# Side-chain changes in a nanobody against a GNAT acetyltransferase

The target, a GNAT family acetyltransferase from Thermoactinomycetaceae: MIQKLDIHNPEIAQKLLDIQIPAYQVEATIIGSTEIPHLQDTVEKIQSSNEMFFGYWEEKSLAGAISFLIESNVVDIHRLVVSPAYFRQGIGAKLLSFLLAKPIRTTKYIVHTGAKNIPAKRLYEKFGFKEIGQMEVAPNLSLSRLEKEVD

The starting nanobody: QVQLQESGGGLVQAGSSLRLACAATGSNFRDSFFGWYRQAPGKQRGMVAIIDSGGSTLYADSVKGRFTISRDNAKNTVYLQMNSLKPEDTATYYCHAAVWYREDGKTKSGKYWGQGTQVTVSS

This is the structural model for those sequences.
């Protein structure tokens, strides 16, 4: 089930980090770059975040998580991660669907992902996001910005 | 357009600290990615640290644990705190911005560099 994560509890923050690192290692392989800031995250950096975190739980195991910020009626998705041990169970889609169904007053959702991360872009596009541009953020690493307008 | 101005460089002894600052104008600072890069004579410009719009950071292995990148959105300024400096850190340090901006109702991106500040670390 999807539940809010208490990332101020260091055990919860560690569980998130334990799935986040392997998930971004898979993205690093897909995009051909390890220059991904979330690969160098720590429990302390997660705990200092002002983001809202929600986790998908399989019994006692954290299988996936989504995090976002809300600012000026825009929801900015900062991470959507699934443990590689739980791939191919639709958990990413369930987490994204959960966020989009929340009664948040917003005019749009935004997210960034590696420009070469085709599986991630297809997932967002399935839920109505549109790629609006790309930006080179490091040598040989470009991000795609995707947005979903809310009527 | 975006302008980046570095400050804080200088000549220091090994083991000392320096703090670089990069003031950004003409950009949407909160929505931008910033970084510090350095170039020593005869070498290619290399990444030192980057910080994304959400404050997540990435460091080159050679500076990890000694350098800290940070941003102050209220002052439109990015910092690089450099501790335990070594002669190998001697280089021109450049501020870099990857900026999202709006033009004619469309979102576009651009890359900008500062002119650089010299850091020299003597043994």
């Amino acid at each position: 089930m999807i539940q809010k994560l208490d990332i101020h509890n260091p055990e919860i923050a560690q569980k998130l980090l334990d799935i986040q690192i392997p998930a971004y290692q898979v993205e690093a392989t897909i995009i051909g770059s390890t220059e991904i800031p979330h690969l160098q995250d720590t429990v302390e950096k997660i705990q200092s975040s002002n983001e809202m975190f929600f986790g998908y739980w399989e019994e006692k195991s954290l299988a996936g998580a989504i995090s976002f910020l809300i600012e000026s009626n825009v929801v900015d998705i900062h991470r959507l991660v699934v443990s590689p041990a739980y791939f191919r169970q639709g958990i990413g889609a369930k987490l994204l669907s959960f966020l989009l169904a929340k009664p948040i007053r917003t005019t749009k959702y935004i997210v960034h992902t590696g420009a070469k991360n085709i599986p991630a872009k297809r997932l967002y596009e399935k839920f109505g996001f549109k790629e609006i541009g790309q930006m080179e953020v490091a040598p040989n690493l470009s991000l795609s910005r995707l947005e979903k307008e809310v009527d | 357009q975006v302008q980046l101005q570095e400050s804080g460089g200088g000549l220091v002894q090994a083991g000392s600290s320096l703090r670089l600052a990069c003031a950004a104008t003409g950009s949407n600072f909160r929505d931008s990615f910033f970084g510090w890069y350095r170039q020593a004579p005869g070498k290619q410009r290399g990444m030192v640290a980057i910080i994304d719009s959400g404050g997540s950071t990435l460091y080159a292995d050679s500076v990890k644990g000694r350098f800290t990148i940070s941003r102050d959105n209220a002052k439109n300024t990015v910092y690089l705190q450099m501790n335990s400096l070594k002669p190998e850190d001697t280089a021109t340090y450049y501020c870099h911005a990857a900026v999202w901006y709006r033009e004619d109702g469309k979102t576009k991106s651009g890359k900008y560099w500062g002119q650089g500040t010299q850091v020299t670390v003597s043994s």

The binder's CDR1 and CDR3 meet target strands carrying His112, Ile132 to Val137, Leu143 and Arg145. Its CDR2 lies along the target stretch from Glu35 to Lys45. Numbering runs sequentially along each chain, without an antibody scheme.

All structures and binding outcomes here are computed predictions, not experimental observations. Each round changes the binder and compares the result with the template, the best design so far.

## The Met135 strand and its surroundings

Round 1 combines p.Phe33Ser and p.Val99Arg. Phe33 in CDR1 rests against target Met135, Val137 and Leu143, while Val99 in CDR3 only grazes Met135. The pair is predicted to be severely damaging. No reliable binding pose emerges. Losing the aromatic cover over a hydrophobic patch is a plausible cause, though the added charge could also contribute.

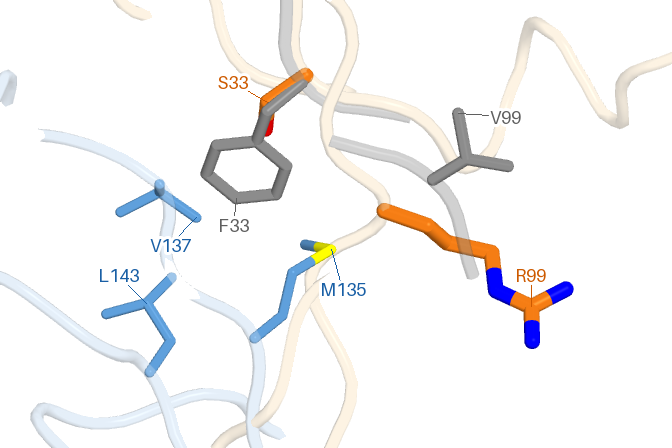
The p.Phe33Ser and p.Val99Arg variant laid onto the earlier pose near target Met135, Val137 and Leu143, with old side chains gray, new ones orange and target residues blue. Dashes in these pictures mark polar contacts in a single prediction; only those that persist from model to model count as bonds in the text.

Round 2 tries p.Ser109Ile. This CDR3 serine hydrogen-bonds to the backbone of target Gln134 and touches Met135. The change is expected to reduce affinity sharply. The binder cannot be placed with confidence, perhaps because a bulkier side chain fits poorly so close to the strand.

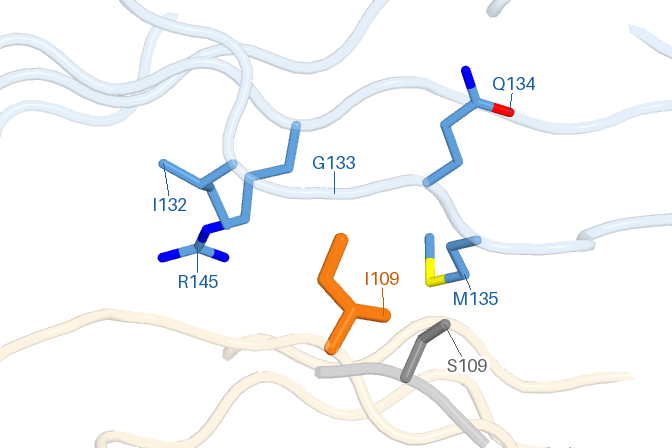
p.Ser109Ile beside target Gln134 and Met135.

Round 3 makes p.Ile50Asn in CDR2, where the isoleucine only brushes target Pro37. This is predicted to be tolerated, and the template stays. Asn50 finds no steady partner. Binder Ser56 gains contact with target Pro37 while binder Tyr37 leaves target Pro139, possibly an even trade.

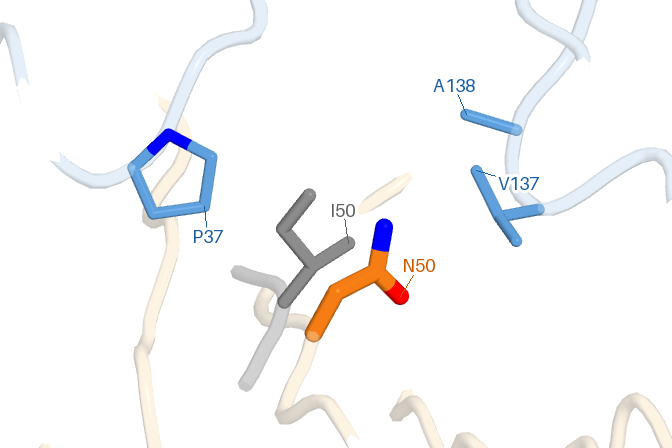
p.Ile50Asn near target Pro37, Val137 and Ala138.

Round 4 tests p.Trp100Ile. The CDR3 tryptophan hydrogen-bonds to target His112 and lies across His112, Gly133, Gln134, Met135 and Arg145. A large drop in affinity is expected. The pose becomes uncertain, probably because isoleucine supplies neither the broad ring surface nor its hydrogen-bonding nitrogen.

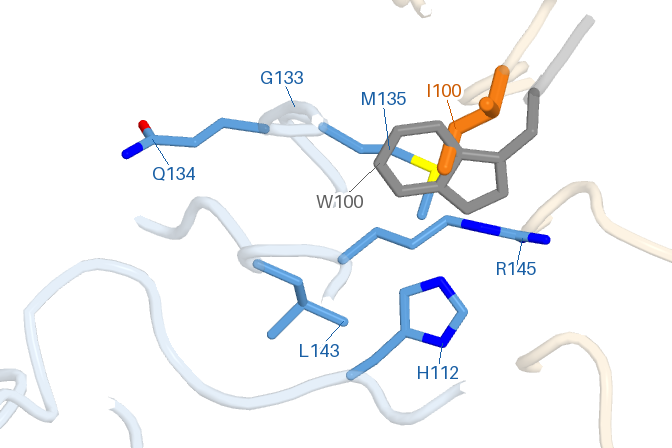
p.Trp100Ile among target His112, Met135 and Arg145.

## CDR2 and the flank of CDR3

Round 5 introduces p.Leu58Met, at a CDR2 leucine that leans on target Glu35, Pro37 and Gln40. Predicted affinity is essentially unchanged, so the change is not kept. Methionine holds those contacts and adds target Ile36, suggesting that extra reach here is worth little.

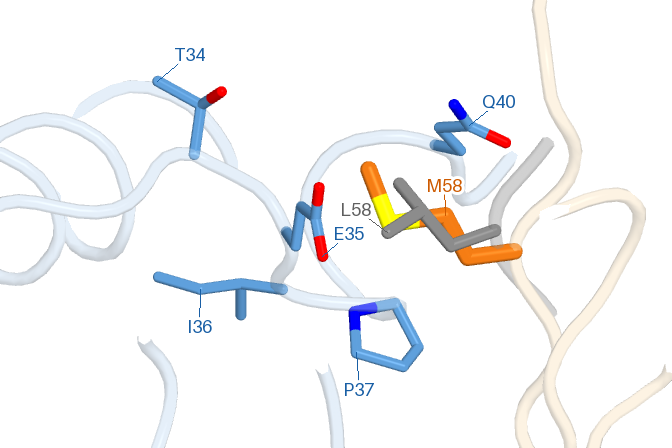
p.Leu58Met against target Glu35, Ile36, Pro37 and Gln40.

Round 6 makes p.Ser53Arg, replacing a CDR2 serine with no stable target contact. It is predicted to be strongly advantageous and becomes the template. Arg53 forms a salt bridge with target Asp76, and both hydrogen-bonds to and rests against His112. Binder Arg30, Phe33 and Ser56 also gain contacts with target Glu71, His112 and Pro37, respectively. The long, positive side chain apparently reaches partners that serine cannot, outweighing any repulsion from nearby target Arg145.

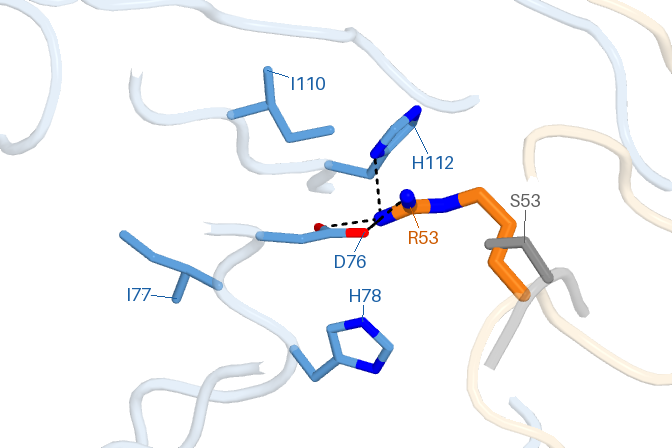
p.Ser53Arg near target Asp76, His78 and His112.

Round 7 tries p.Lys111His in CDR3, where the lysine forms a salt bridge with target Glu136. The change is expected to enhance affinity and is carried forward. Histidine lies against Glu136 without the bridge. Binder Met47 gains target Pro139 and the backbone of binder Gly55 bonds to target Lys45, while binder Ala98 loses target Val137. These shifts do not clearly explain the gain, but the bridge seems dispensable.

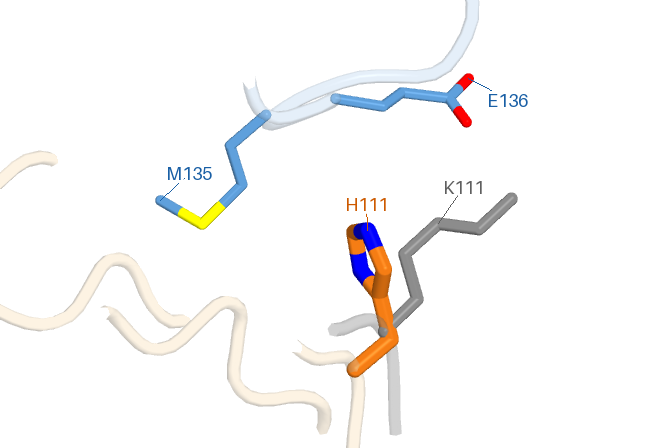
p.Lys111His beside target Met135 and Glu136.

Round 8 pairs p.Leu58Ile with p.Ser109Trp. Leu58 touches target Glu35, Pro37 and Gln40, and Ser109 meets Met135 and the Gln134 backbone. Together they are predicted to be damaging. Ile58 exchanges Gln40 for Ile36, while Trp109 keeps the serine's contacts, hydrogen bond included. Bulk at 109 may be costly, but the contacts show no clear cause and neither change is isolated.

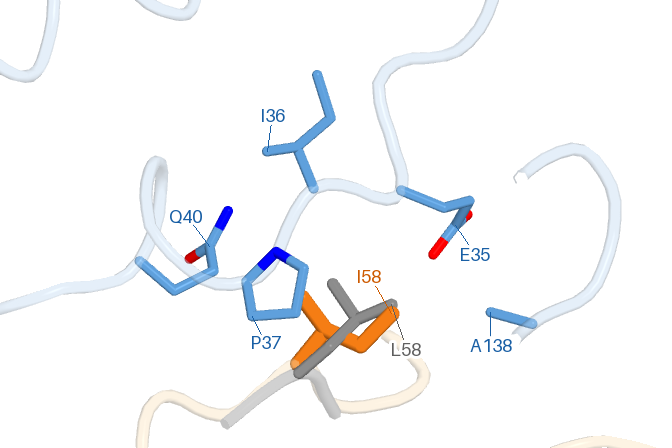
p.Leu58Ile near target Glu35, Ile36, Pro37 and Gln40.

Round 9 tests p.Thr57Val. In this template, the CDR2 threonine only skims target Pro37, Gln40 and Lys45. The swap is predicted to be tolerated and is not adopted. Valine stays marginal, and the backbone bond to target Lys45 passes from binder Gly55 to Gly54. The threonine hydroxyl appears unnecessary.

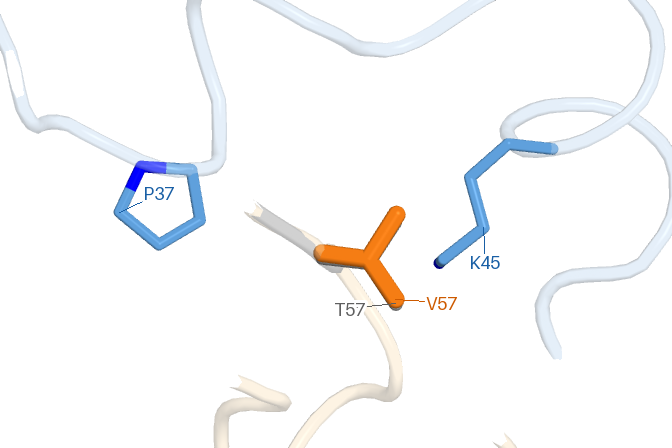
p.Thr57Val near target Pro37 and Lys45.

## Across the strand face

Round 10 joins p.Arg30Phe and p.Ala98Tyr. Arg30 in CDR1 forms a salt bridge with target Glu71, and Ala98 in CDR3 sits against Met135. Affinity is expected to fall steeply. Phe30 touches Glu71 but cannot pair with its charge. Tyr98 keeps Met135 and bonds to the Gln134 backbone, yet binder Ser109 and His111 lose their close fit against target Met135 and Glu136. The lost bridge, crowding in CDR3, or both could be responsible.

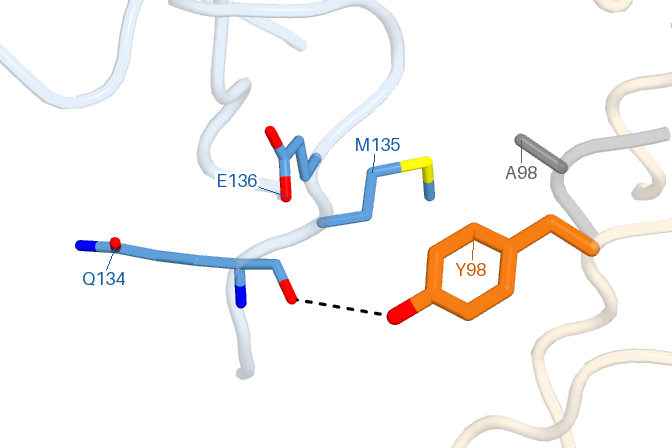
p.Ala98Tyr beside target Gln134, Met135 and Glu136.

Round 11 combines p.Arg53Val and p.Gly110Thr. Arg53 engages target Asp76 and His112, whereas Gly110 hardly reaches Met135. The combination is predicted to be highly damaging. Val53 makes only faint contact with target Asp76 and His78, and Thr110 remains peripheral. Losing the arginine's interactions is the likelier cause, given round 6, although replacing glycine may also strain the loop.

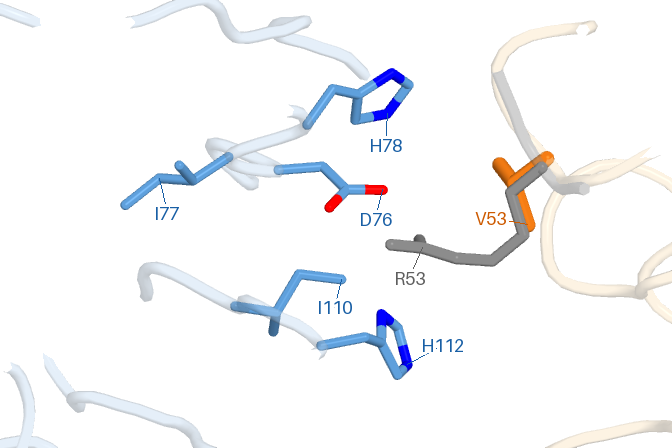
p.Arg53Val near target Asp76, His78 and His112.

Round 12 makes p.Ser109Leu, at the serine that touches target Met135 and bonds to the Gln134 backbone. This is expected to reduce affinity greatly. Leucine keeps Met135 but loses the bond, and binder Trp100 and His111 fit less closely against target His112 and Glu136. Since Trp109 retains that bond in a variant that also falls behind, small size may matter here as well as hydrogen bonding.

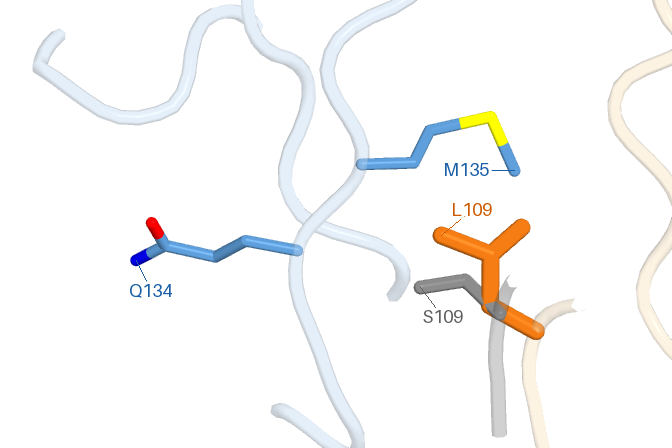
p.Ser109Leu beside target Gln134 and Met135.

Round 13 brings together p.Arg53Glu and p.Ser56Thr. Arg53 pairs with target Asp76 and bonds to His112, while Ser56 touches target Pro37 and hydrogen-bonds to His38 and Asp41. The predicted damage is severe. No trustworthy pose is found. Glutamate facing Asp76 would turn attraction into repulsion, though the threonine's share is unknown.

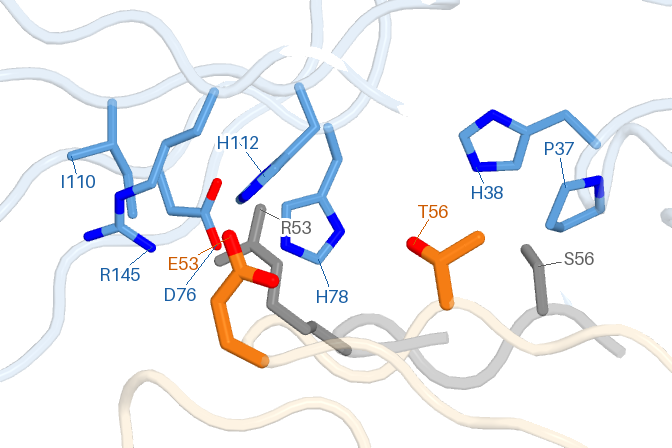
p.Arg53Glu and p.Ser56Thr with target Pro37, His38, Asp76 and His112.

Round 14 tries p.Gly55Phe with p.Trp100His. The Gly55 backbone bonds to target Lys45, and Trp100 spans the strand face from His112 to Met135 and Arg145. Much lower affinity is expected. Phe55 loses the bond and scarcely meets Lys45. His100 still bonds to target His112 and touches Met135 and Arg145, but no longer covers His112, Gly133 or Gln134. As in round 4, a smaller side chain seems inadequate, although Phe55 may add to the loss.

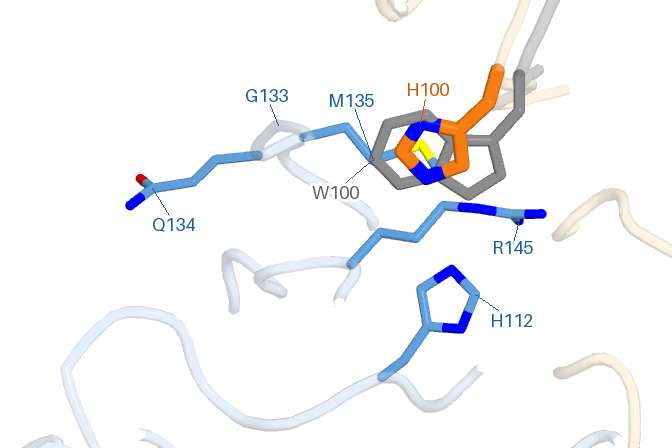
p.Trp100His among target His112, Gly133, Gln134, Met135 and Arg145.

## Around Pro37, His78 and Met135

Round 15 combines p.Ile50Val and p.Gly54Asn. Ile50 now rests on target Ala138, and Gly54 lightly touches Glu51 and His78. The pair is expected to reduce affinity. Val50 keeps Ala138, while Asn54 meets target His78, bonds to His38 and takes over the Lys45 backbone bond from binder Gly55. These added contacts do not explain the decline, though the turn may prefer glycine's flexibility.

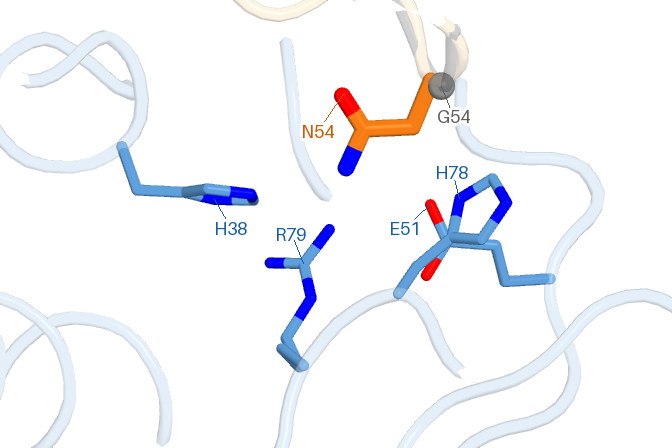
p.Gly54Asn near target His38, Glu51 and His78.

Round 16 tests p.Ser56Arg, where the serine touches target Pro37 and bonds to His38 and Asp41. It is predicted to be tolerated, leaving the template as it is. Arginine forms a salt bridge with target Glu51 and hydrogen bonds with His38 and His78. Its closeness to target Arg79 and the lost bond to Asp41 may cancel those gains.

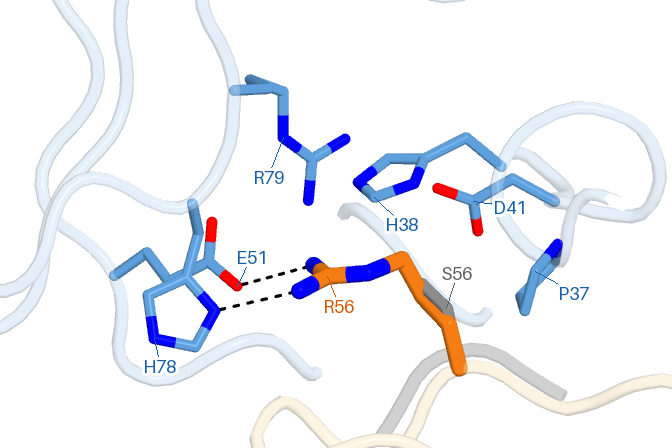
p.Ser56Arg among target His38, Asp41, Glu51, His78 and Arg79.

Round 17 pairs p.Thr57Ala with p.Leu58Ala. Thr57 grazes target Pro37, Gln40 and Lys45, while Leu58 lies against Glu35, Pro37 and Gln40. The pair is predicted to be advantageous, and both changes enter the template. Ala57 stays marginal, and Ala58 keeps Glu35 and Pro37. Binder Tyr37, Met47 and Ile50 gain contacts with target Pro139, Glu35 and Pro37, respectively. Less bulk may let this face settle closer, but neither alanine can be credited alone.

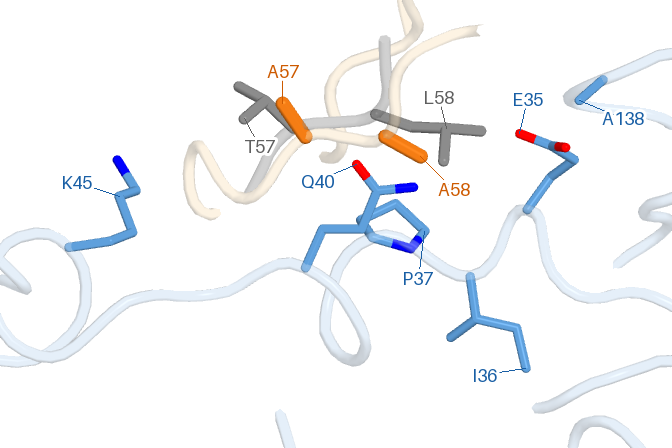
p.Thr57Ala and p.Leu58Ala near target Glu35, Pro37, Gln40 and Lys45.

Round 18 makes p.Val99Met, at a valine only just in reach of target Met135. Affinity is expected to stay about level, and the change is not kept. Methionine makes the same faint contact, so its extra length apparently goes unused.

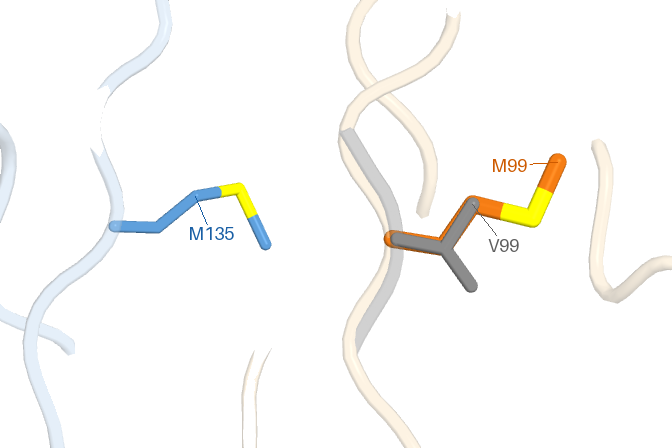
p.Val99Met near target Met135.

## What the target favors

The best design carries p.Ser53Arg, p.Thr57Ala, p.Leu58Ala and p.Lys111His. Its pose is modelled with confidence, and it is predicted to be a large improvement on the start.

Its sequence: QVQLQESGGGLVQAGSSLRLACAATGSNFRDSFFGWYRQAPGKQRGMVAIIDRGGSAAYADSVKGRFTISRDNAKNTVYLQMNSLKPEDTATYYCHAAVWYREDGKTKSGHYWGQGTQVTVSS

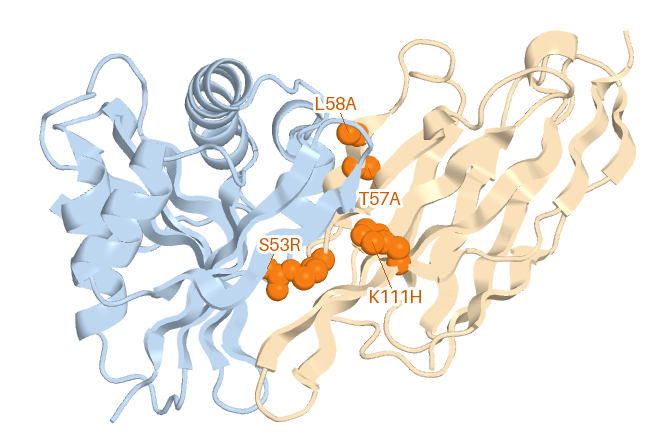
The whole final complex, with the target pale blue, the binder pale orange and side chains that differ from the start as orange spheres.

The predictions favor a binder with a broad tryptophan at 100 covering the target's strand face, a small, polar serine at 109 beside the Gln134 backbone, and an arginine at 53 reaching target Asp76 and His112. Binder Phe33 covers the hydrophobic patch at target Met135, Val137 and Leu143, while binder Arg30 and Asp31 pair with target Glu71 and Arg145. These look worth keeping, though none is tested alone.

At the edges, the predictions prefer histidine to lysine at binder position 111, and alanines together at 57 and 58 near target Pro37. They argue against shrinking Trp100, putting bulky hydrophobic side chains at 109, or removing or reversing the charge at 53. Extra contacts alone, as with Arg56 or Met58, bring no predicted gain.